# Mutating a nanobody against an Acidobacteriota four-helix bundle protein

The target is a four helix bundle protein from an Acidobacteriota bacterium, possibly one domain of a longer chain. The site is mostly helical and mixes hydrophobic and basic side chains. The binder is a 116-residue nanobody, numbered sequentially along its chain. All structures and binding effects described here are computed, not measured.

Target sequence: MPKNSYRDLVAWQIAMDLVDEIYRTVRAFPKDETYALSLQMRKAAMSIPCNIAEGHGRFSLRDFRHFLREARASGLELETEITIASRQRYIDVEREAILLEQTARVGQVINGLIRHLGQRLHDG

Starting binder: EVKLVESGGGLVQPGGSLRLSCAASGSLSIFVTVGWYRQTPGKQRDLVADILNLIDTKYGDSVKGRFTISRDNTKNTVYLQMNSLKPEDTAVYYCYGSDVDSNEYWGQGTQVTVSS

Computed backbone of the complex, before any changes:
């Protein structure tokens, strides 16, 4: 079993949980959105754990931080898309709040990793 | 709330070895950083070793090559293997963790005394 696997990072695990929720949510969107908002939301959600995994595999703290920043940017995009979905009434206020909270938590965990990496790079 | 409890401290002769253990009451996976600090009377706590979870390990300059930090996620325990101990290693050793929100968790400490 590989040590230091990205699959053991909390950030990756909760990002994967968020992907599951986004896929479940967009499945109910109007068919007209399949290649528009639904696609955009799936892409933004998937990009988060993909960037975490890619950054972890780079063996450089600086590169890992770069990819974590990319993951954070995708999280902000997804947050905006969730808000758009709510304004179009594709999801109700309760569902929007749940998704935004989940997305915010993923962002908080990513920011925590970025902060710790920054400290390590300054100290090292 | 996760609690950290150290064990394994004691009296040892110069050149000897000790292994410290830090048991967490919950999952170690909540921590971005876990490790060990030590403190002598009248001084600030100094980093001995830490693990940046799943990324790297850092040691204080005075312990490199002599001390080894490790963790066992199945037992939720962090270890510090201390070899080639010197009188200057005498201190209270504290287990430490920091989560993604930068909350700090400290154990009560365990005394290590290296004396002839």
């Amino acid at each position: 079993m590989p040590k230091n696997s990205y699959r053991d990072l909390v950030a990756w695990q909760i990002a994967m949980d968020l992907v599951d929720e986004i896929y479940r949510t967009v499945r109910a969107f109007p068919k007209d959105e399949t290649y528009a908002l639904s696609l955009q939301m799936r892409k933004a959600a998937m990009s988060i754990p993909c960037n975490i995994a890619e950054g972890h595999g780079r063996f450089s703290l600086r590169d890992f931080r770069h990819f974590l920043r990319e993951a954070r940017a995708s999280g902000l995009e997804l947050e905006t898309e969730i808000t758009i979905a709510s304004r179009q009434r594709y999801i109700d206020v309760e569902r929007e709040a749940i998704l935004l909270e989940q997305t915010a938590r993923v962002g908080q965990v990513i920011n925590g990793l970025i902060r710790h990496l920054g400290q390590r790079l300054h100290d090292g | 709330e996760v609690k950290l409890v150290e064990s394994g401290g004691g009296l040892v002769q110069p050149g000897g070895s000790l292994r410290l253990s830090c048991a967490a009451s919950g999952s170690l996976s909540i921590f971005v950083t876990v490790g060990w600090y030590r403190q002598t009377p009248g001084k600030q706590r100094d980093l001995v070793a830490d693990i940046l979870n799943l990324i790297d390990t850092k040691y204080g300059d005075s312990v490199k090559g002599r001390f080894t930090i490790s963790r066992d996620n199945t037992k939720n325990t962090v270890y510090l293997q201390m070899n080639s101990l010197k009188p200057e290693d005498t201190a209270v050793y504290y287990c430490y963790g920091s989560d993604v929100d930068s909350n700090e968790y400290w154990g009560q400490g365990t005394q290590v005394t290296v004396s002839s």

Mutations always refer to the binder, and each round builds on the best design so far.

## Round 1: L52P

L52P renders the binder far less potent in the prediction. L52, in CDR2, rests against target H116 and R120, whereas the variant cannot be placed reliably. Proline probably removes this packing and constrains the loop.

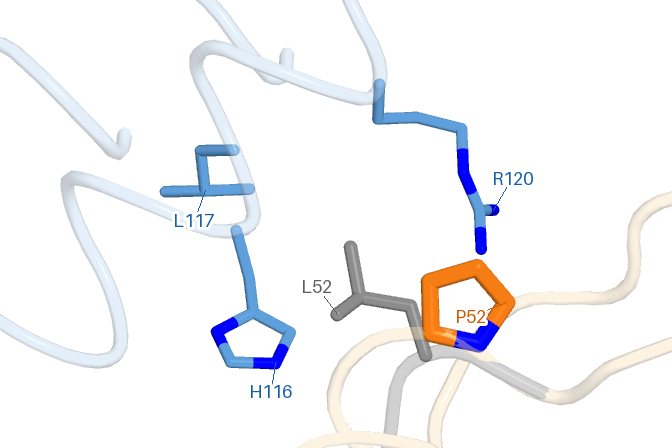
L52P laid onto the earlier pose near target H116, L117 and R120, with the old side chain gray, the new orange and target residues blue. Here and below, any dashes link polar atoms that lie close in one sampled model; the text goes by what most predictions agree on, which may be fewer bonds.

## Round 2: I55V

The I55V variant is predicted to bind tighter and is carried forward. In CDR2, I55 only grazes target L61 and F64, while valine settles against H56 and F64. One methylene fewer apparently gives a better fit.

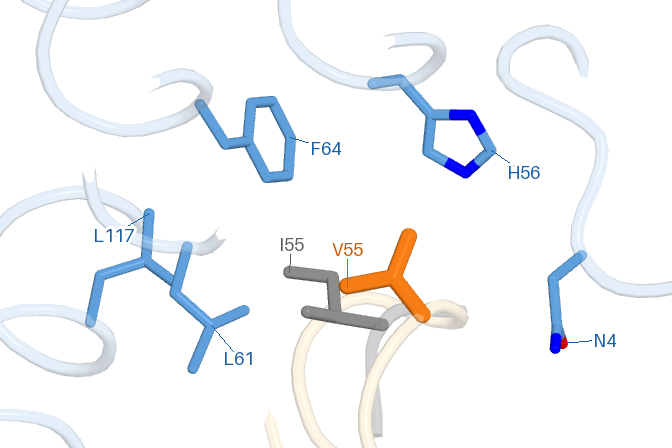
I55V with target N4, H56, L61, F64 and L117.

## Round 3: S29M + K58Q

S29M + K58Q sharply reduces predicted affinity. S29 in CDR1 brushes target D8 and V10, and K58 in CDR2 lies against R120 despite their like charges. With no dependable model of the variant, the cause cannot be assigned to either mutation.

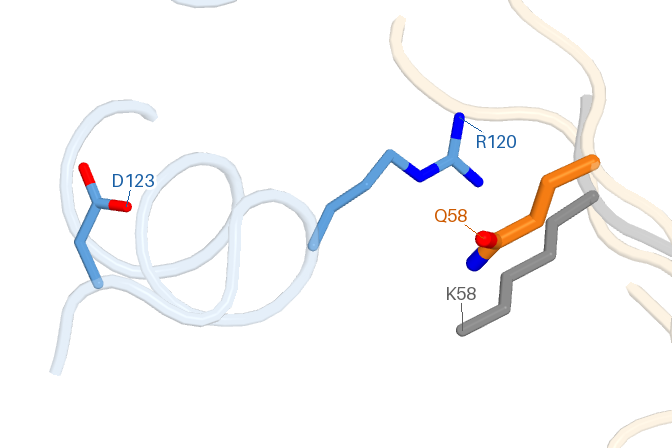
K58Q with target R120 and D123.

## Round 4: S102K

The S102K variant is expected to bind much more weakly. S102, in CDR3, lightly contacts target R115 and H116, and the lysine variant finds no settled position. Repulsion from R115 is a plausible cause.

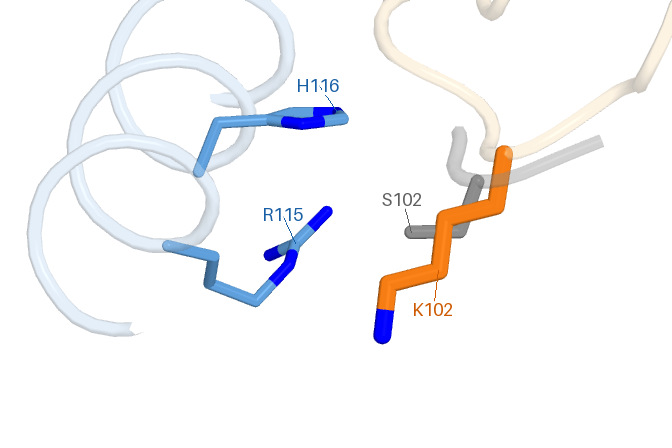
S102K with target R115 and H116.

## Round 5: S102D

With S102D, predicted binding holds steady, so serine stays. Aspartate turns glancing contacts into a salt bridge with target R115 and a hydrogen bond to H116. That histidine also gains a backbone hydrogen bond with binder D99 but loses its bond to S98. These exchanges, and the cost of desolvating a charge, may cancel out.

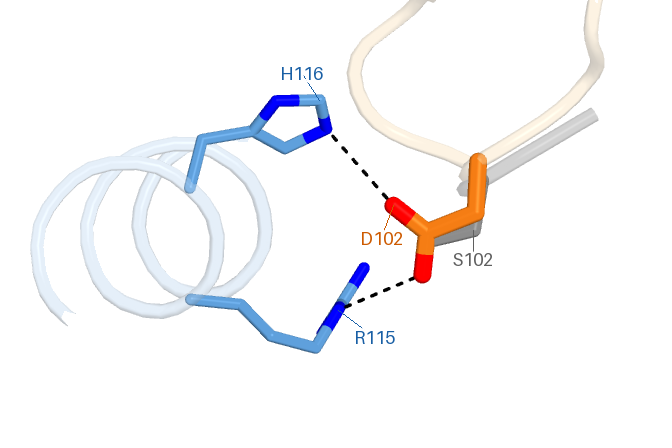
S102D with target R115 and H116.

## Round 6: L52F

L52F makes the binder less potent in the model. Phenylalanine keeps leucine's contacts with target H116, L117 and R120 and adds L61 and F64. Binder D56 and D99 also gain backbone hydrogen bonds to R120 and H116, respectively. The contacts do not explain the decline.

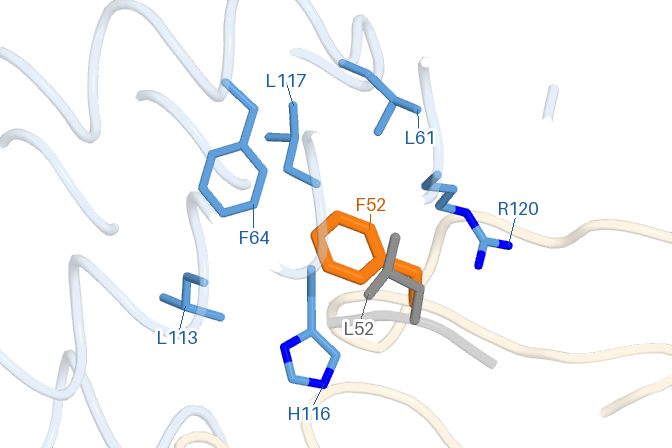
L52F with target L61, F64, L113, H116, L117 and R120.

## Round 7: N53V

The N53V variant is computed to bind tighter and becomes the best design so far. Like asparagine, valine at this CDR2 position meets target F64, but it adds L117 and a backbone hydrogen bond to H56. A nonpolar side chain probably suits this hydrophobic patch better than an amide.

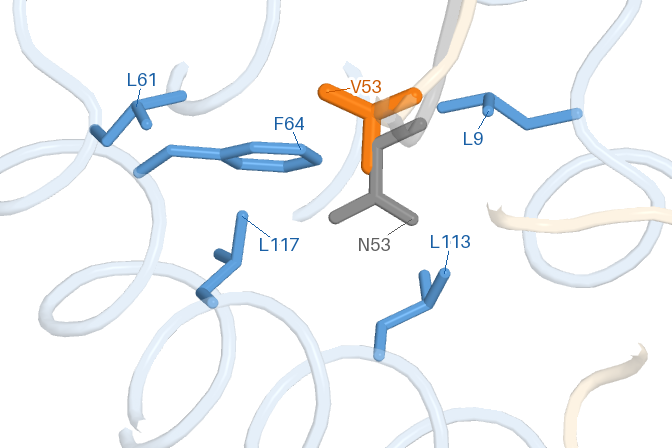
N53V with target L9, L61, F64, L113 and L117.

## Round 8: S98Y

The S98Y substitution reduces predicted affinity. In CDR3, serine's hydrogen bond to target H116 gives way to simple packing, and binder V100 loses its backbone hydrogen bond to R115. The large ring may displace the loop.

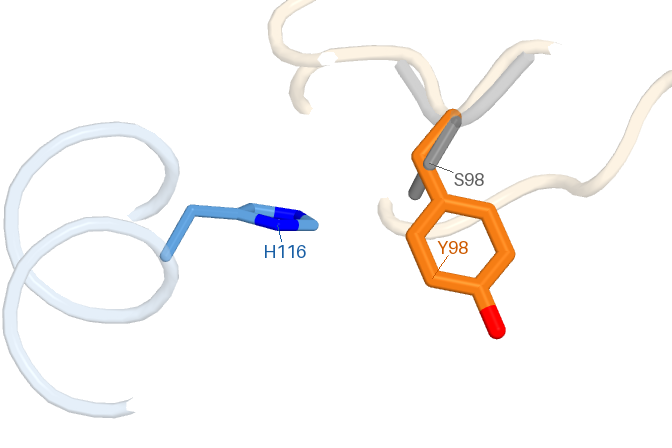
S98Y with target H116.

## Round 9: L52F

With V53 now present, the L52F variant is predicted to bind essentially no differently, and leucine stays. The ring adds target L61 and H116 to L117 and R120. Binder N73 and V100 gain contacts with D8 and L113, respectively, and D56 gains a backbone bond to R120, but V53 loses L117. Extra bulk seems to redistribute contacts without benefit.

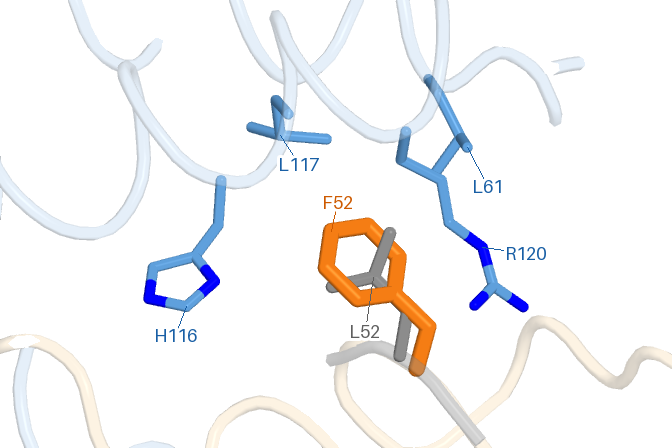
L52F with target L61, H116, L117 and R120.

## Round 10: D56G

With D56G, predicted binding deteriorates severely. D56, in CDR2, leans on target L61 and forms a salt bridge with R120. Glycine can supply neither side-chain interaction and may loosen the loop, which could explain why no convincing complex emerges.

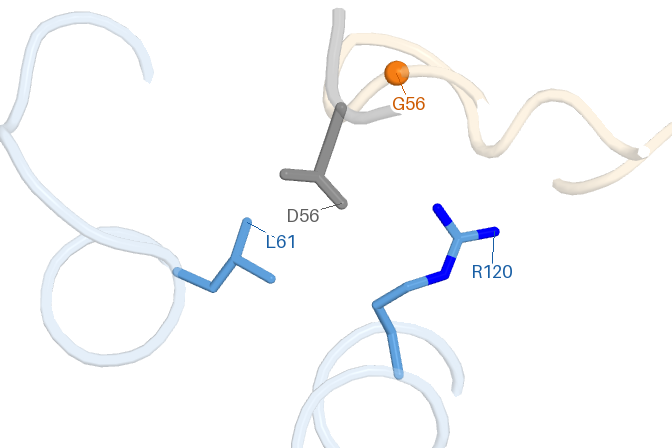
D56G with target L61 and R120.

## Round 11: D50P + V100T

D50P + V100T leaves the binder far less potent in the prediction, with its placement uncertain. D50 in CDR2 pairs with target R120, while V100 in CDR3 touches V109 and hydrogen-bonds to R115 through backbone. Losing a charge, introducing proline or making a hydrophobic contact polar could each be responsible.

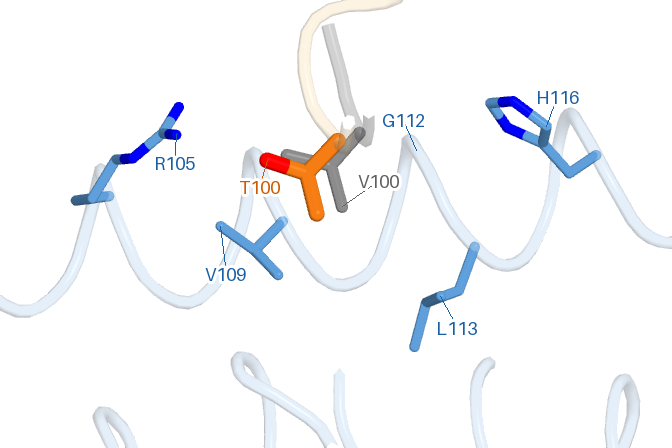
V100T laid onto the earlier pose near target R105, V109, G112, L113 and H116.

## Round 12: D56S + S98K

The D56S + S98K variant is modelled as a weaker binder. S56 keeps target L61 but replaces the R120 salt bridge with hydrogen bonds. K98 touches H116 without serine's hydrogen bond. Among other shifts, binder V53 loses L117. Either mutation may matter, and both make the binder more positive opposite a basic surface.

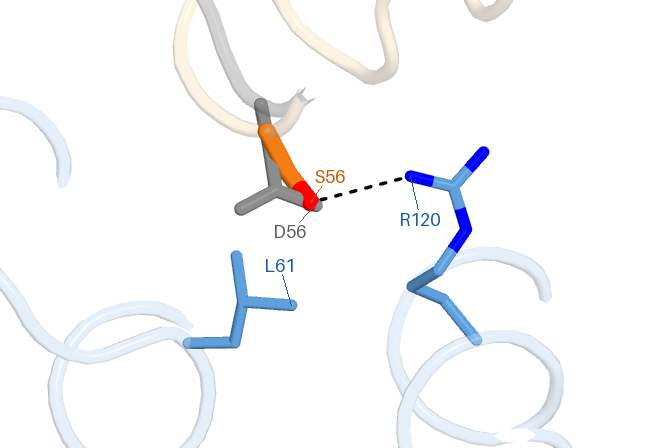
D56S with target L61 and R120.

## Round 13: S102G

S102G is about neutral for predicted affinity and is not kept. Serine, which now hydrogen-bonds to target R115, gives way to a glycine with no lasting contact, while binder V55 picks up N4. The serine bond appears dispensable.

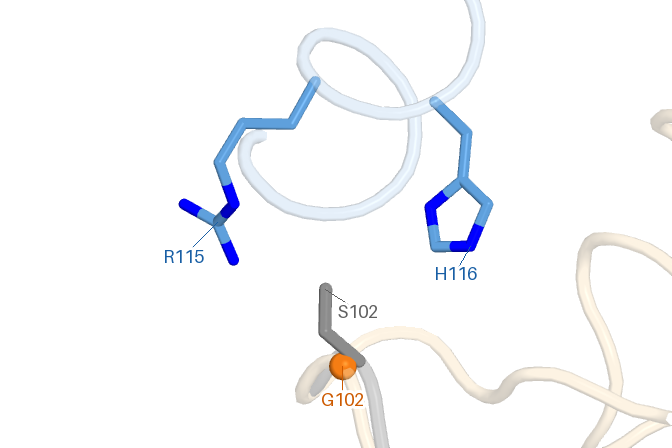
S102G with target R115 and H116.

## Round 14: V32T + D56L

The V32T + D56L variant is predicted to bind far more weakly. T32, in CDR1, retains valine's contacts with target L113 and H116. L56 keeps L61 but trades the R120 salt bridge for a backbone hydrogen bond. Binder V53 loses L117 and V100 loses its R115 bond, although S29 and V55 gain packing. The missing acid is a likely contributor, but it is not isolated here.

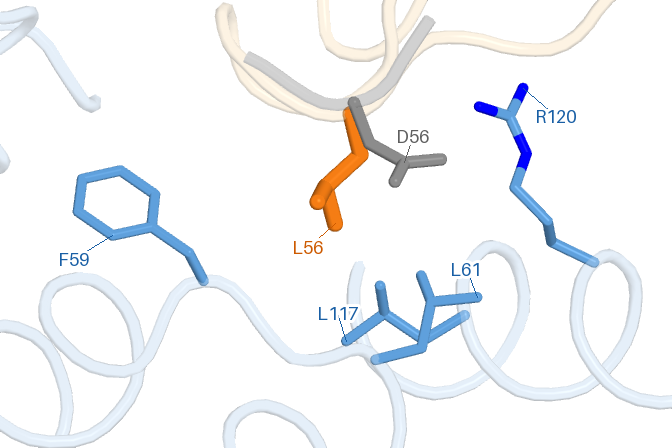
D56L with target F59, L61, L117 and R120.

## Round 15: D50L + D56Q

With D50L + D56Q, computed binding falls steeply, and no trustworthy arrangement is found. Both aspartates form salt bridges with target R120. Removing them probably leaves that arginine uncompensated beside binder K58.

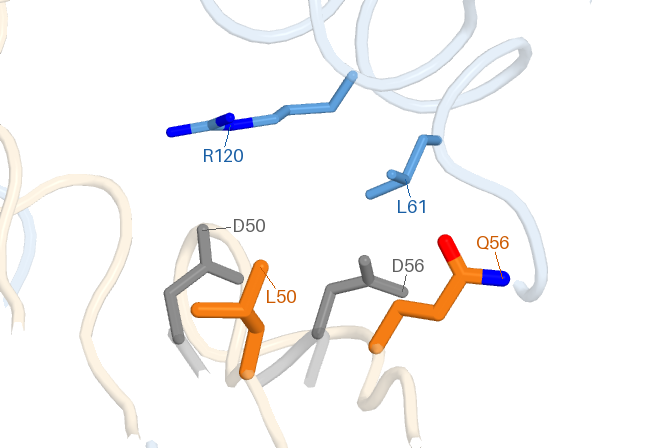
D50L + D56Q with target L61 and R120.

## Round 16: V53S

V53S renders the binder less potent in the prediction. Valine's backbone bond to target H56 and its packing with F64 and L117 fade to marginal contacts, although binder V55 gains F64. As with asparagine, a polar side chain seems a poorer match here.

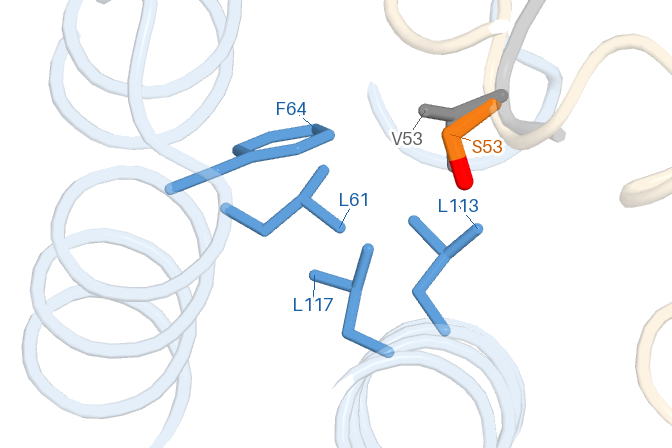
V53S with target L61, F64, L113 and L117.

## Round 17: S29T + S102D

The S29T + S102D variant is predicted to bind tighter and is kept. T29 exchanges serine's hydrogen bond to the backbone of target D8 for packing against that residue. D102 replaces a hydrogen bond to R115 with a salt bridge and also bonds to H116. Binder T33 and framework N73 gain hydrogen bonds to H116 and N4, respectively. S102D alone was neutral in an earlier background, so the gain cannot be credited to either mutation separately.

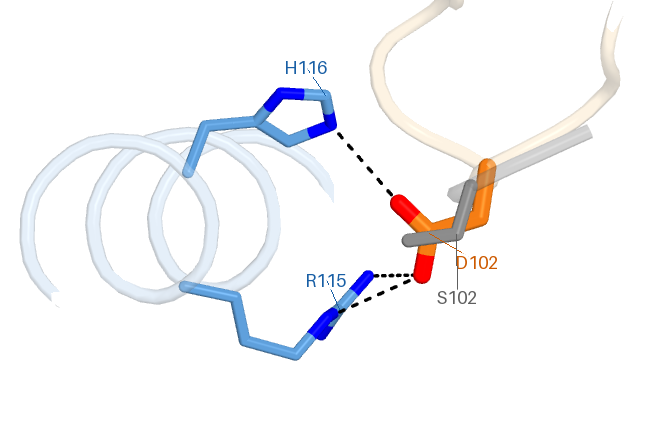
S102D with target R115 and H116.

## The final design

The overall best design carries S29T + N53V + I55V + S102D. It is predicted to bind far better than the starting nanobody, with a confidently modelled interface.

Final binder: EVKLVESGGGLVQPGGSLRLSCAASGSLTIFVTVGWYRQTPGKQRDLVADILVLVDTKYGDSVKGRFTISRDNTKNTVYLQMNSLKPEDTAVYYCYGSDVDDNEYWGQGTQVTVSS

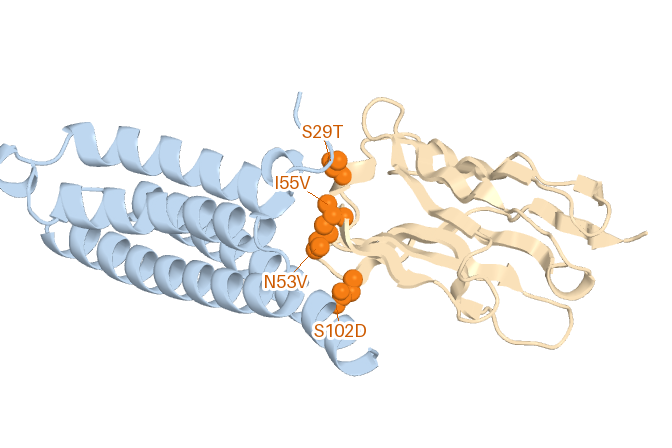
The final complex, with the target pale blue, the binder pale orange and side chains that differ from the start as orange spheres.

## What this target wants from a binder

The predictions favor acids opposite the target's arginines: binder D50 and D56 at R120, D101 at R105, and D102 at R115. Every variant lacking D50 or D56 fares worse, although only D56G tests such a loss alone. D101 is never varied. Position 102 tolerates serine, glycine or aspartate, but not lysine.

The predictions also favor modest aliphatic side chains in CDR2: binder V53 against target F64 and L117, V55 beside H56 and N4, and L52 against L117 and R120. Binder L54, V32 and V100 cover target L9, L113 and V109, respectively, though none is tested alone.

The changes to avoid, on these predictions, are proline at 52, a polar side chain at 53, bulk at 98, added positive charge near R115 and H116, and loss of the acids around R120. Phenylalanine at 52 adds contacts without improving predicted binding.